# Mutating a minibinder against a gammaproteobacterial N-acetyltransferase

The binder covers a surface of this N-acetyltransferase from Gammaproteobacteria that is built from strands, neighboring helices and a loop rich in polar and aromatic residues. The binder is a 63-residue minibinder with three helices.

Target sequence: MHAIKLTSTHCIIRPFQLKDLECFAEYRGQESVARYQSWSNYSYQDAVKLFEAMDYSTFGSIGQWYQLAIVAKKGDSLLGDLAIHFVDEQQLEIGFTVAPQFQGQGIASEAVSALLAYVFTHLKIHRVTATTDVNNVASYKLLEKLKFRREAHFIQNIFFKGKWGDEYQYALLRSESVSRK

Starting binder sequence: MREEFMALLRKIRELGPSAEQEATLERILAEFEEREARGEDLEPVMELLESAERAAKRDARAV

At the start, the binder's third helix and short tail lie against the target's strands and its Gln37 to Tyr42 loop. The beginning of the binder's second helix and the loop before it form another patch, near target Trp39, Asp46 and Lys49.

The structures and all effects on binding come from a prediction model's assessment of the interface, and none is measured. Each trial mutates the best design so far, called the working design, and is compared with it.

## 1. A60L

Binder Ala60, near the end of helix 3, rests against target Trp65 and hydrogen bonds through its backbone to target Gln67. A60L is predicted to strengthen binding and is carried forward. Leucine keeps the same partners, so the gain probably comes from a larger nonpolar side chain covering more of the tryptophan ring.

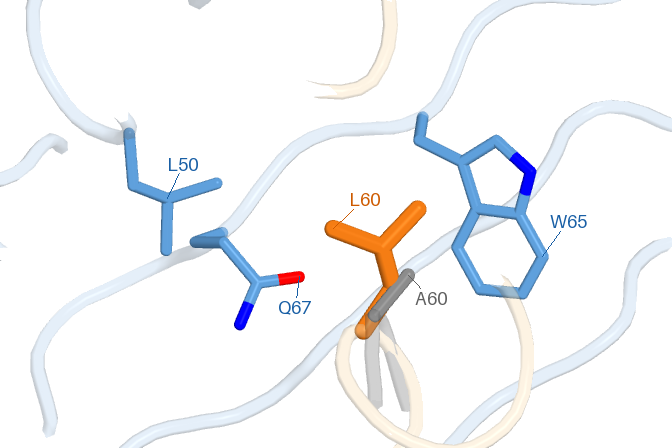
A60L, with the old side chain in gray, the new one in orange, and target Leu50, Trp65 and Gln67 in blue. These views use one predicted model apiece and draw its polar contacts as dashes; the discussion ignores those that don't recur across predictions.

## 2. G16N, R38N and S51N

Three binder residues become asparagine. Loop residue Gly16 grazes target Lys49, Leu50 and Ala53, Arg38 in helix 2 has no lasting contact, and Ser51 in helix 3 brushes target Phe159. The variant ranks about the same and is set aside.

Asn16 meets target Ala53, while Asn51 lies against target Phe159 and bonds to its backbone. Losses elsewhere may offset this: binder Ser18, Glu22 and Lys57 release target Asp46, Lys49 and Trp65, respectively.

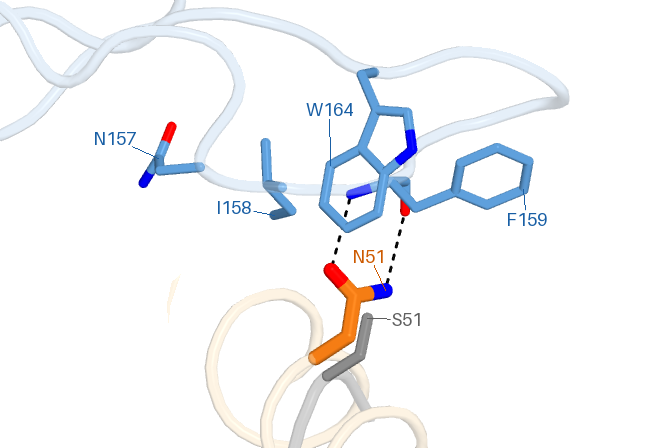
S51N beside target Asn157, Ile158, Phe159 and Trp164.

## 3. E20D

Binder Glu20, in helix 2, lies against target Trp39 and hydrogen bonds to the backbone of target Ser40 and Asn41. E20D leaves predicted binding essentially unchanged, so glutamate stays. The shorter acid retains Trp39 and Ser40 but loses Asn41, and binder Ser51 picks up target Trp164. The Asn41 bond appears dispensable.

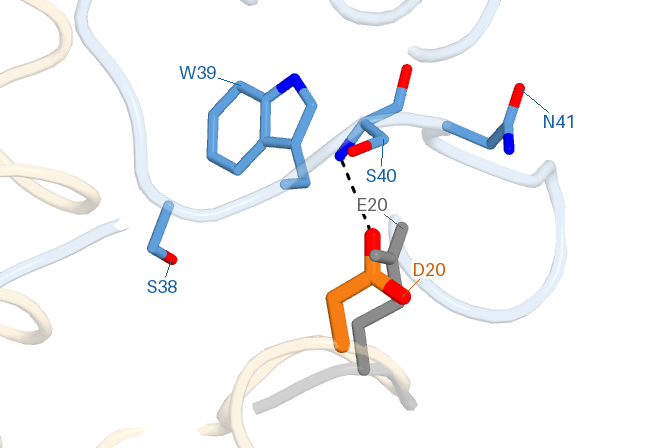
E20D with target Ser38, Trp39, Ser40 and Asn41.

## 4. A19N

Binder Ala19, at the start of helix 2, bonds through its backbone to target Asp46. A19N is computed to be neutral and is not kept. Asparagine adds hydrogen bonds to target Asp46 and Lys49, and binder Gln21 gains one to target Ser38, but the salt bridge from binder Glu22 to Lys49 disappears. Trading polar contacts probably yields little overall.

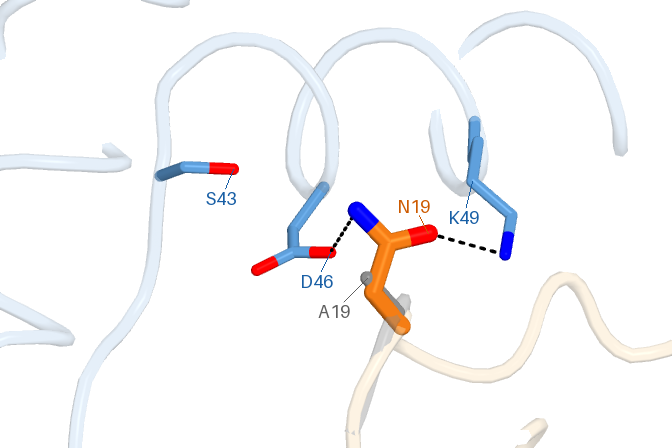
A19N near target Ser43, Asp46 and Lys49.

## 5. E20W, D59S and A62S

Binder Glu20 and Asp59 both engage the target loop. Asp59, in helix 3, sits against target Ser38 and Trp39, hydrogen bonds to Ser38, and bonds through its backbone to target Arg28 and Gln37. Tail residue Ala62 only skims target Gln37, Asp81, Phe96 and Thr97.

The triple mutant is predicted to bind far worse and is dropped. It cannot be placed reliably, so its contacts are unknown. Removing both acids may undo the hold on the loop, though no single mutation can be blamed.

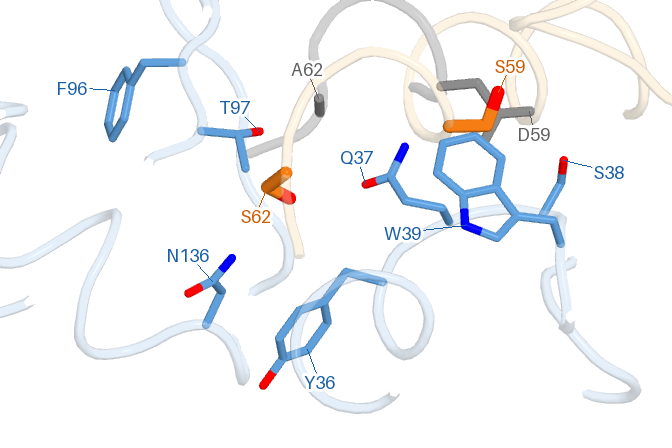
A62S and D59S laid onto the earlier design's pose, with target Tyr36, Gln37, Ser38, Trp39, Phe96, Thr97 and Asn136.

## 6. S18K, E20H and R58T

Along with binder Glu20, this trial changes loop residue Ser18, which touches target Asp46, and Arg58 in helix 3. That arginine forms salt bridges with target Asp133 and Glu167, lies along target Ile158 and Phe160, and bonds to the backbone of target Tyr36.

The combination is computed to be strongly unfavorable and is discarded. No dependable bound structure emerges. Threonine lacks the reach and charge to pair with the target's acids, a plausible cause that cannot be separated from the other mutations.

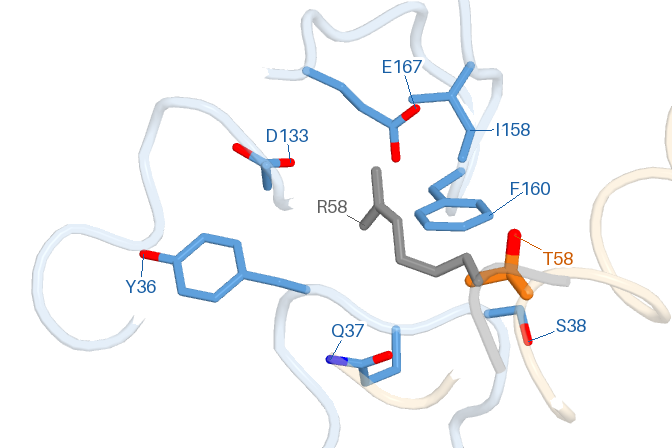
R58T among target Tyr36, Gln37, Ser38, Asp133, Ile158, Phe160 and Glu167.

## 7. L49A

Binder Leu49, in helix 3, makes no consistent contact with the target. With L49A the ranking hardly moves, and leucine remains. Alanine has no steady partner either, as expected for a position outside the interface.

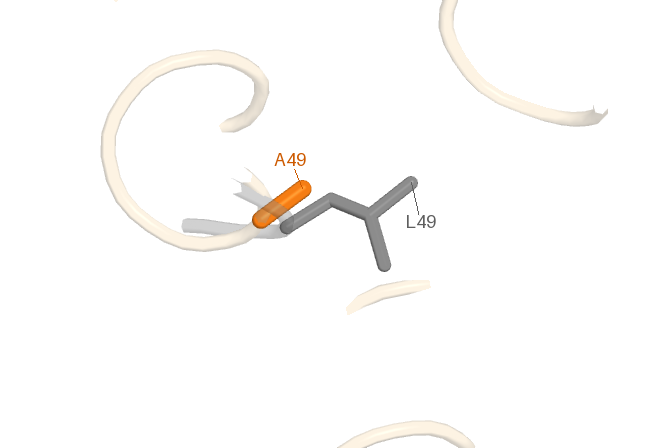
L49A, with no target residue near enough to draw.

## 8. S51E

Binder Ser51, in glancing contact with target Phe159, becomes glutamate. The variant is predicted to bind about as well and is not adopted. Glu51 only grazes target Phe159 and Trp164, aromatic residues that probably offer a carboxylate little. Binder Arg54, Lys57 and Asp59 lose contacts with target Asn157, Trp65 and Arg28, respectively, at no evident net cost.

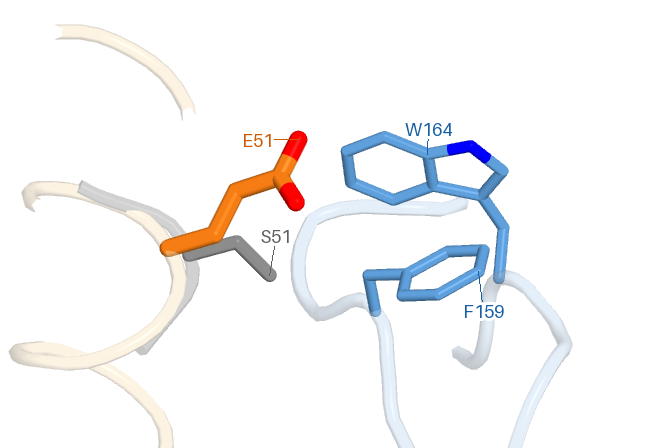
S51E next to target Phe159 and Trp164.

## 9. R61L

Binder Arg61 ends helix 3 against the target's strands. There it touches Trp65, Glu93 and Thr131, forms salt bridges with Glu93 and Glu167, and bonds to the backbones of Phe96 and Thr131. R61L ranks level with the working design, which keeps its arginine.

Leucine gives up the polar bonds and settles against target Trp65, Ala83, Glu93, Ile94 and Gly95, while binder Ser51 reaches target Trp164. Burying charges means stripping away their water, so nonpolar contact may be worth about as much here.

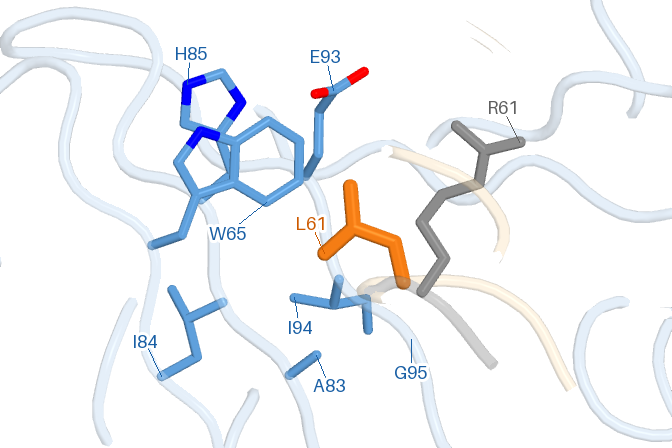
R61L with target Trp65, Ala83, Ile84, His85, Glu93, Ile94 and Gly95.

## 10. E20Y and D59Y

Tyrosines replace binder Glu20 and Asp59, the acids that touch target Trp39 and bond to the loop around it. The pair is predicted to weaken binding and is not retained. The binder's placement becomes uncertain. Bulky rings are probably poor substitutes for carboxylates that accept hydrogen bonds from a backbone, although each mutation's share is unknown.

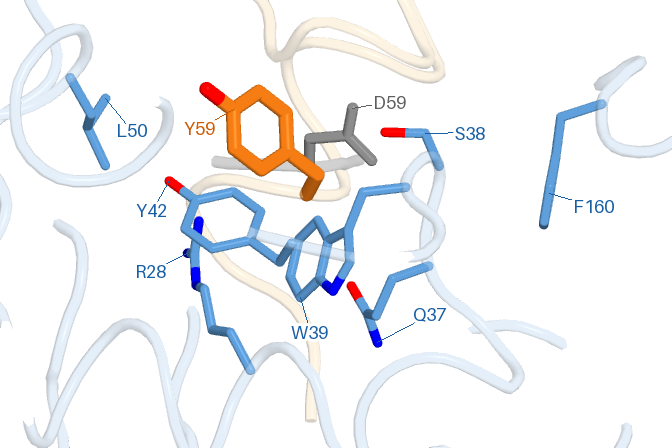
D59Y amid target Arg28, Gln37, Ser38, Trp39, Tyr42, Leu50 and Phe160.

## 11. E22K and R58V

Binder Glu22, in helix 2, pairs with target Lys49, and binder Arg58 with target Asp133 and Glu167. The double mutant ranks worse and is dropped. Its position on the target is unresolved, but both mutations remove complementary charges. The Glu22 bridge vanishes without a net penalty in trials 2 and 4, which points toward Arg58, though Lys22 could also repel the target's lysine.

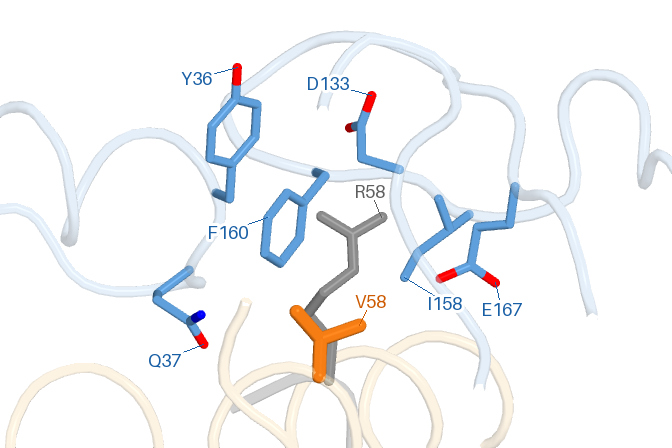
R58V facing target Tyr36, Gln37, Asp133, Ile158, Phe160 and Glu167.

## 12. G16P, P17I and A55T

Binder Gly16 lightly touches the target helix at Lys49, Leu50 and Ala53, and binder Pro17 leans on Lys49 and bonds to it through the backbone. Ala55, in binder helix 3, just reaches target Ile158. Together the mutations are computed to be favorable, and all enter the working design.

Pro16 now rests on target Leu50 and Ala53, Ile17 preserves the backbone bond, and Thr55 meets target Ser38. Binder Gln21 also bonds to Ser38, and binder Leu48 and Ser51 contact target Phe159 and Ile158, respectively. A closer fit at both patches may explain the gain, which belongs to the set.

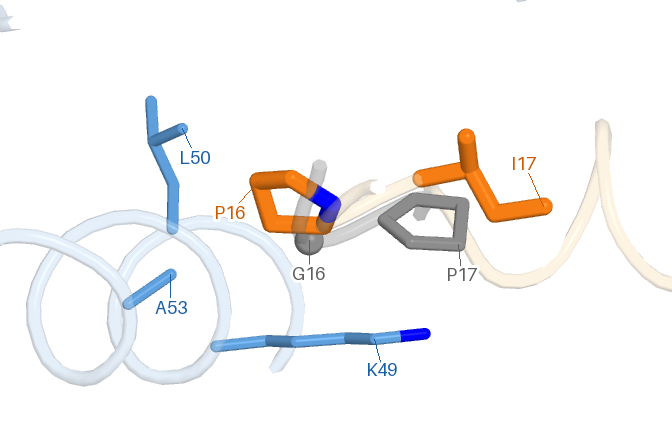
G16P and P17I alongside target Lys49, Leu50 and Ala53.

## 13. V63M

The binder's terminal Val63 lies against target Gly95, Phe96 and Thr132, with a backbone bond to target Gln37. The V63M variant is predicted to bind better and becomes the working design. Methionine touches the same strand residues, although the Gln37 bond is lost, as is the bond from binder Asp59 to target Arg28. The contacts do not explain the gain, but a longer, flexible side chain may fill the space better.

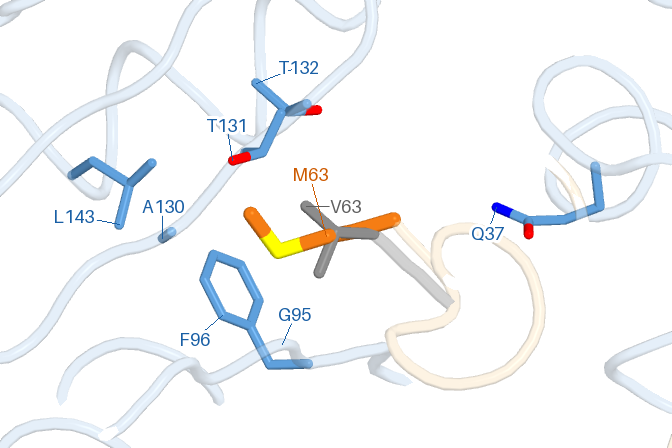
V63M with target Gln37, Gly95, Phe96, Ala130, Thr131, Thr132 and Leu143.

## 14. A62Y

Binder Ala62 hydrogen bonds through its backbone to target Thr97. A62Y is predicted to weaken binding greatly, so alanine stays. Tyrosine presses against Thr97 without making that bond, although binder Leu60 regains its bond to target Gln67. With its present neighbors, the ring probably cannot fit without displacing the tail.

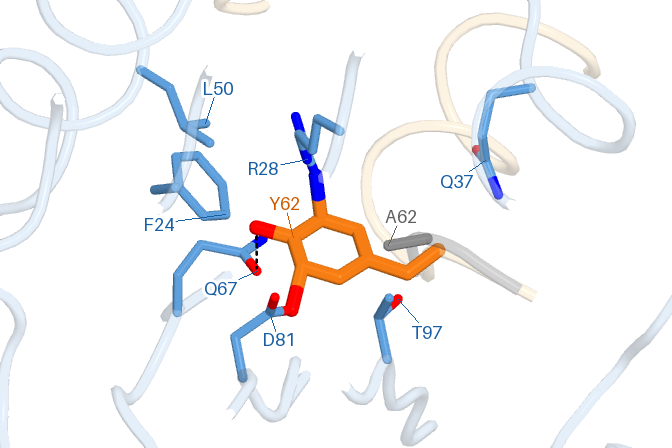
A62Y among target Phe24, Arg28, Gln37, Leu50, Gln67, Asp81 and Thr97.

## 15. R61Y and A62Y

Tyrosine replaces both binder Ala62, bonded to target Thr97, and binder Arg61, paired with target Glu93 and Glu167. Predicted binding is about equal to that of the working design, which stands.

Tyr61 contacts target Trp65, His85 and Glu93 and bonds to His85. Tyr62 now bonds to target Glu93 and touches target Thr131, both former partners of Arg61. Binder Pro16 and Asp59 gain contacts too. R61Y thus offsets the penalty of A62Y, probably because removing the arginine frees room for the neighboring ring.

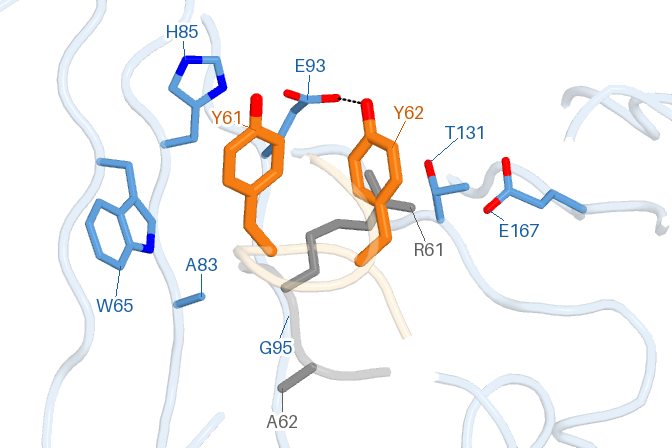
R61Y and A62Y with target Trp65, Ala83, His85, Glu93, Gly95, Thr131 and Glu167.

## 16. E20S

Binder Glu20 still touches target Trp39 and bonds to the backbone of target Ser40 and Asn41. E20S makes little computed difference and is not kept. Serine retains only Trp39, and binder Arg58 sits less closely against target Glu167. The acid appears unnecessary here, suggesting that the setbacks in trials 5, 6 and 10 arise from the accompanying mutations or from bulk at position 20.

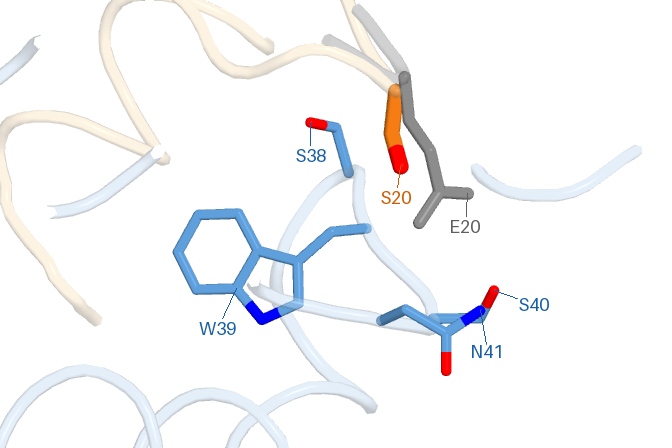
E20S beside target Ser38, Trp39, Ser40 and Asn41.

## 17. K57A and A62G

Both side chains shrink: binder Lys57, in helix 3, lies against target Trp65, and binder Ala62 bonds to target Thr97. The variant ranks better, and both mutations are carried forward.

Ala57 scarcely reaches Trp65, and Gly62 keeps the Thr97 bond. Binder Pro16 gains contact with target Lys49, while the backbones of binder Asp59 and Leu60 recover bonds to target Arg28 and Gln67. Less bulk may let the helix end seat more closely, though neither mutation is tested alone.

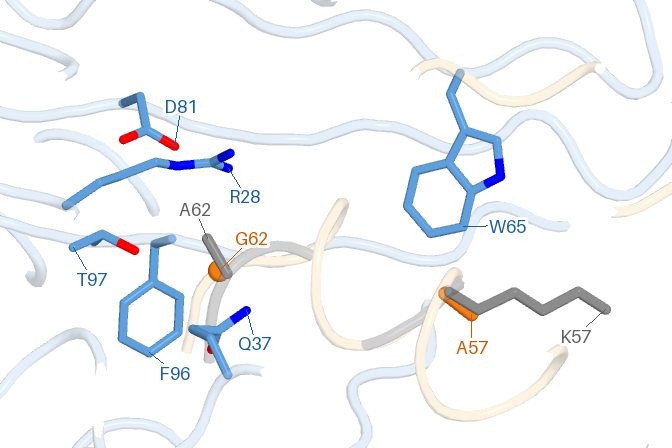
A62G and K57A with target Arg28, Gln37, Trp65, Asp81, Phe96 and Thr97.

## 18. M6E

Binder Met6, in helix 1, has no stable partner on the target. M6E is predicted to leave binding much as it is, and methionine stays. Glutamate likewise makes no lasting contact, presumably because the position is too far from the interface.

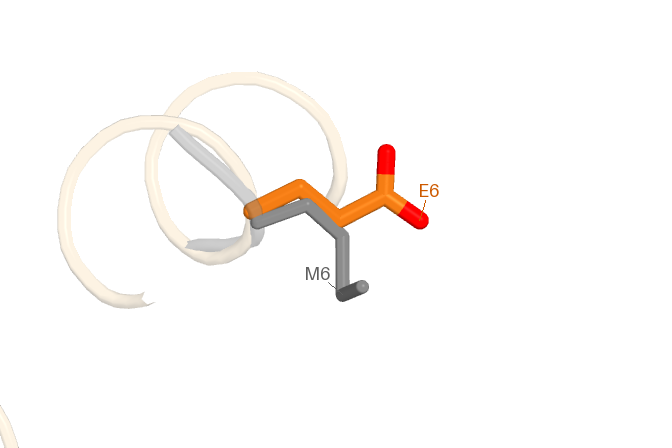
M6E, with no target residue within drawing distance.

## The resulting design

The best design carries G16P, P17I, A55T, K57A, A60L, A62G and V63M. It is predicted to bind far better than the starting design, and its interface is modelled with confidence.

Final binder sequence: MREEFMALLRKIRELPISAEQEATLERILAEFEEREARGEDLEPVMELLESAERTAARDLRGM

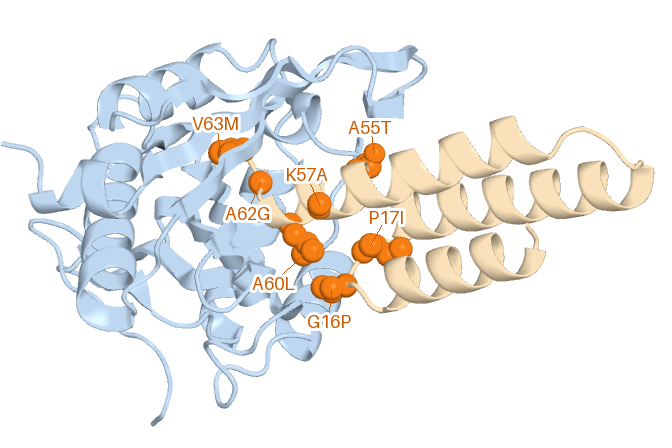
The whole final complex, with the target in pale blue, the binder in pale orange, and side chains that differ from the start as orange spheres.

## What this target wants from a binder

The predictions favor an interface carried by the end of helix 3 and the tail. Binder Arg58 supplies a long, positive side chain for target Asp133 and Glu167, and binder Asp59 a short hydrogen bond acceptor for the loop at target Ser38. Every variant replacing either ranks worse, though always with other mutations present.

Nonpolar side chains are favored nearby: leucine at binder position 60 against target Trp65, and methionine at 63 against target Gly95 and Phe96. Position 61 accepts arginine or leucine, while 62 suits a small residue whose backbone can reach target Thr97. Binder Ala57 and Gly62 are favored as a pair, and Pro16, Ile17 and Thr55 as a group.

The predictions argue against tyrosine at binder position 62 while Arg61 is present. Position 20 tolerates glutamate, aspartate or serine, but aromatic rings there appear only in poorer variants. Extra polar contacts at 19 and 51 bring no predicted gain in the variants tried, nor do mutations outside the interface at 6 and 49.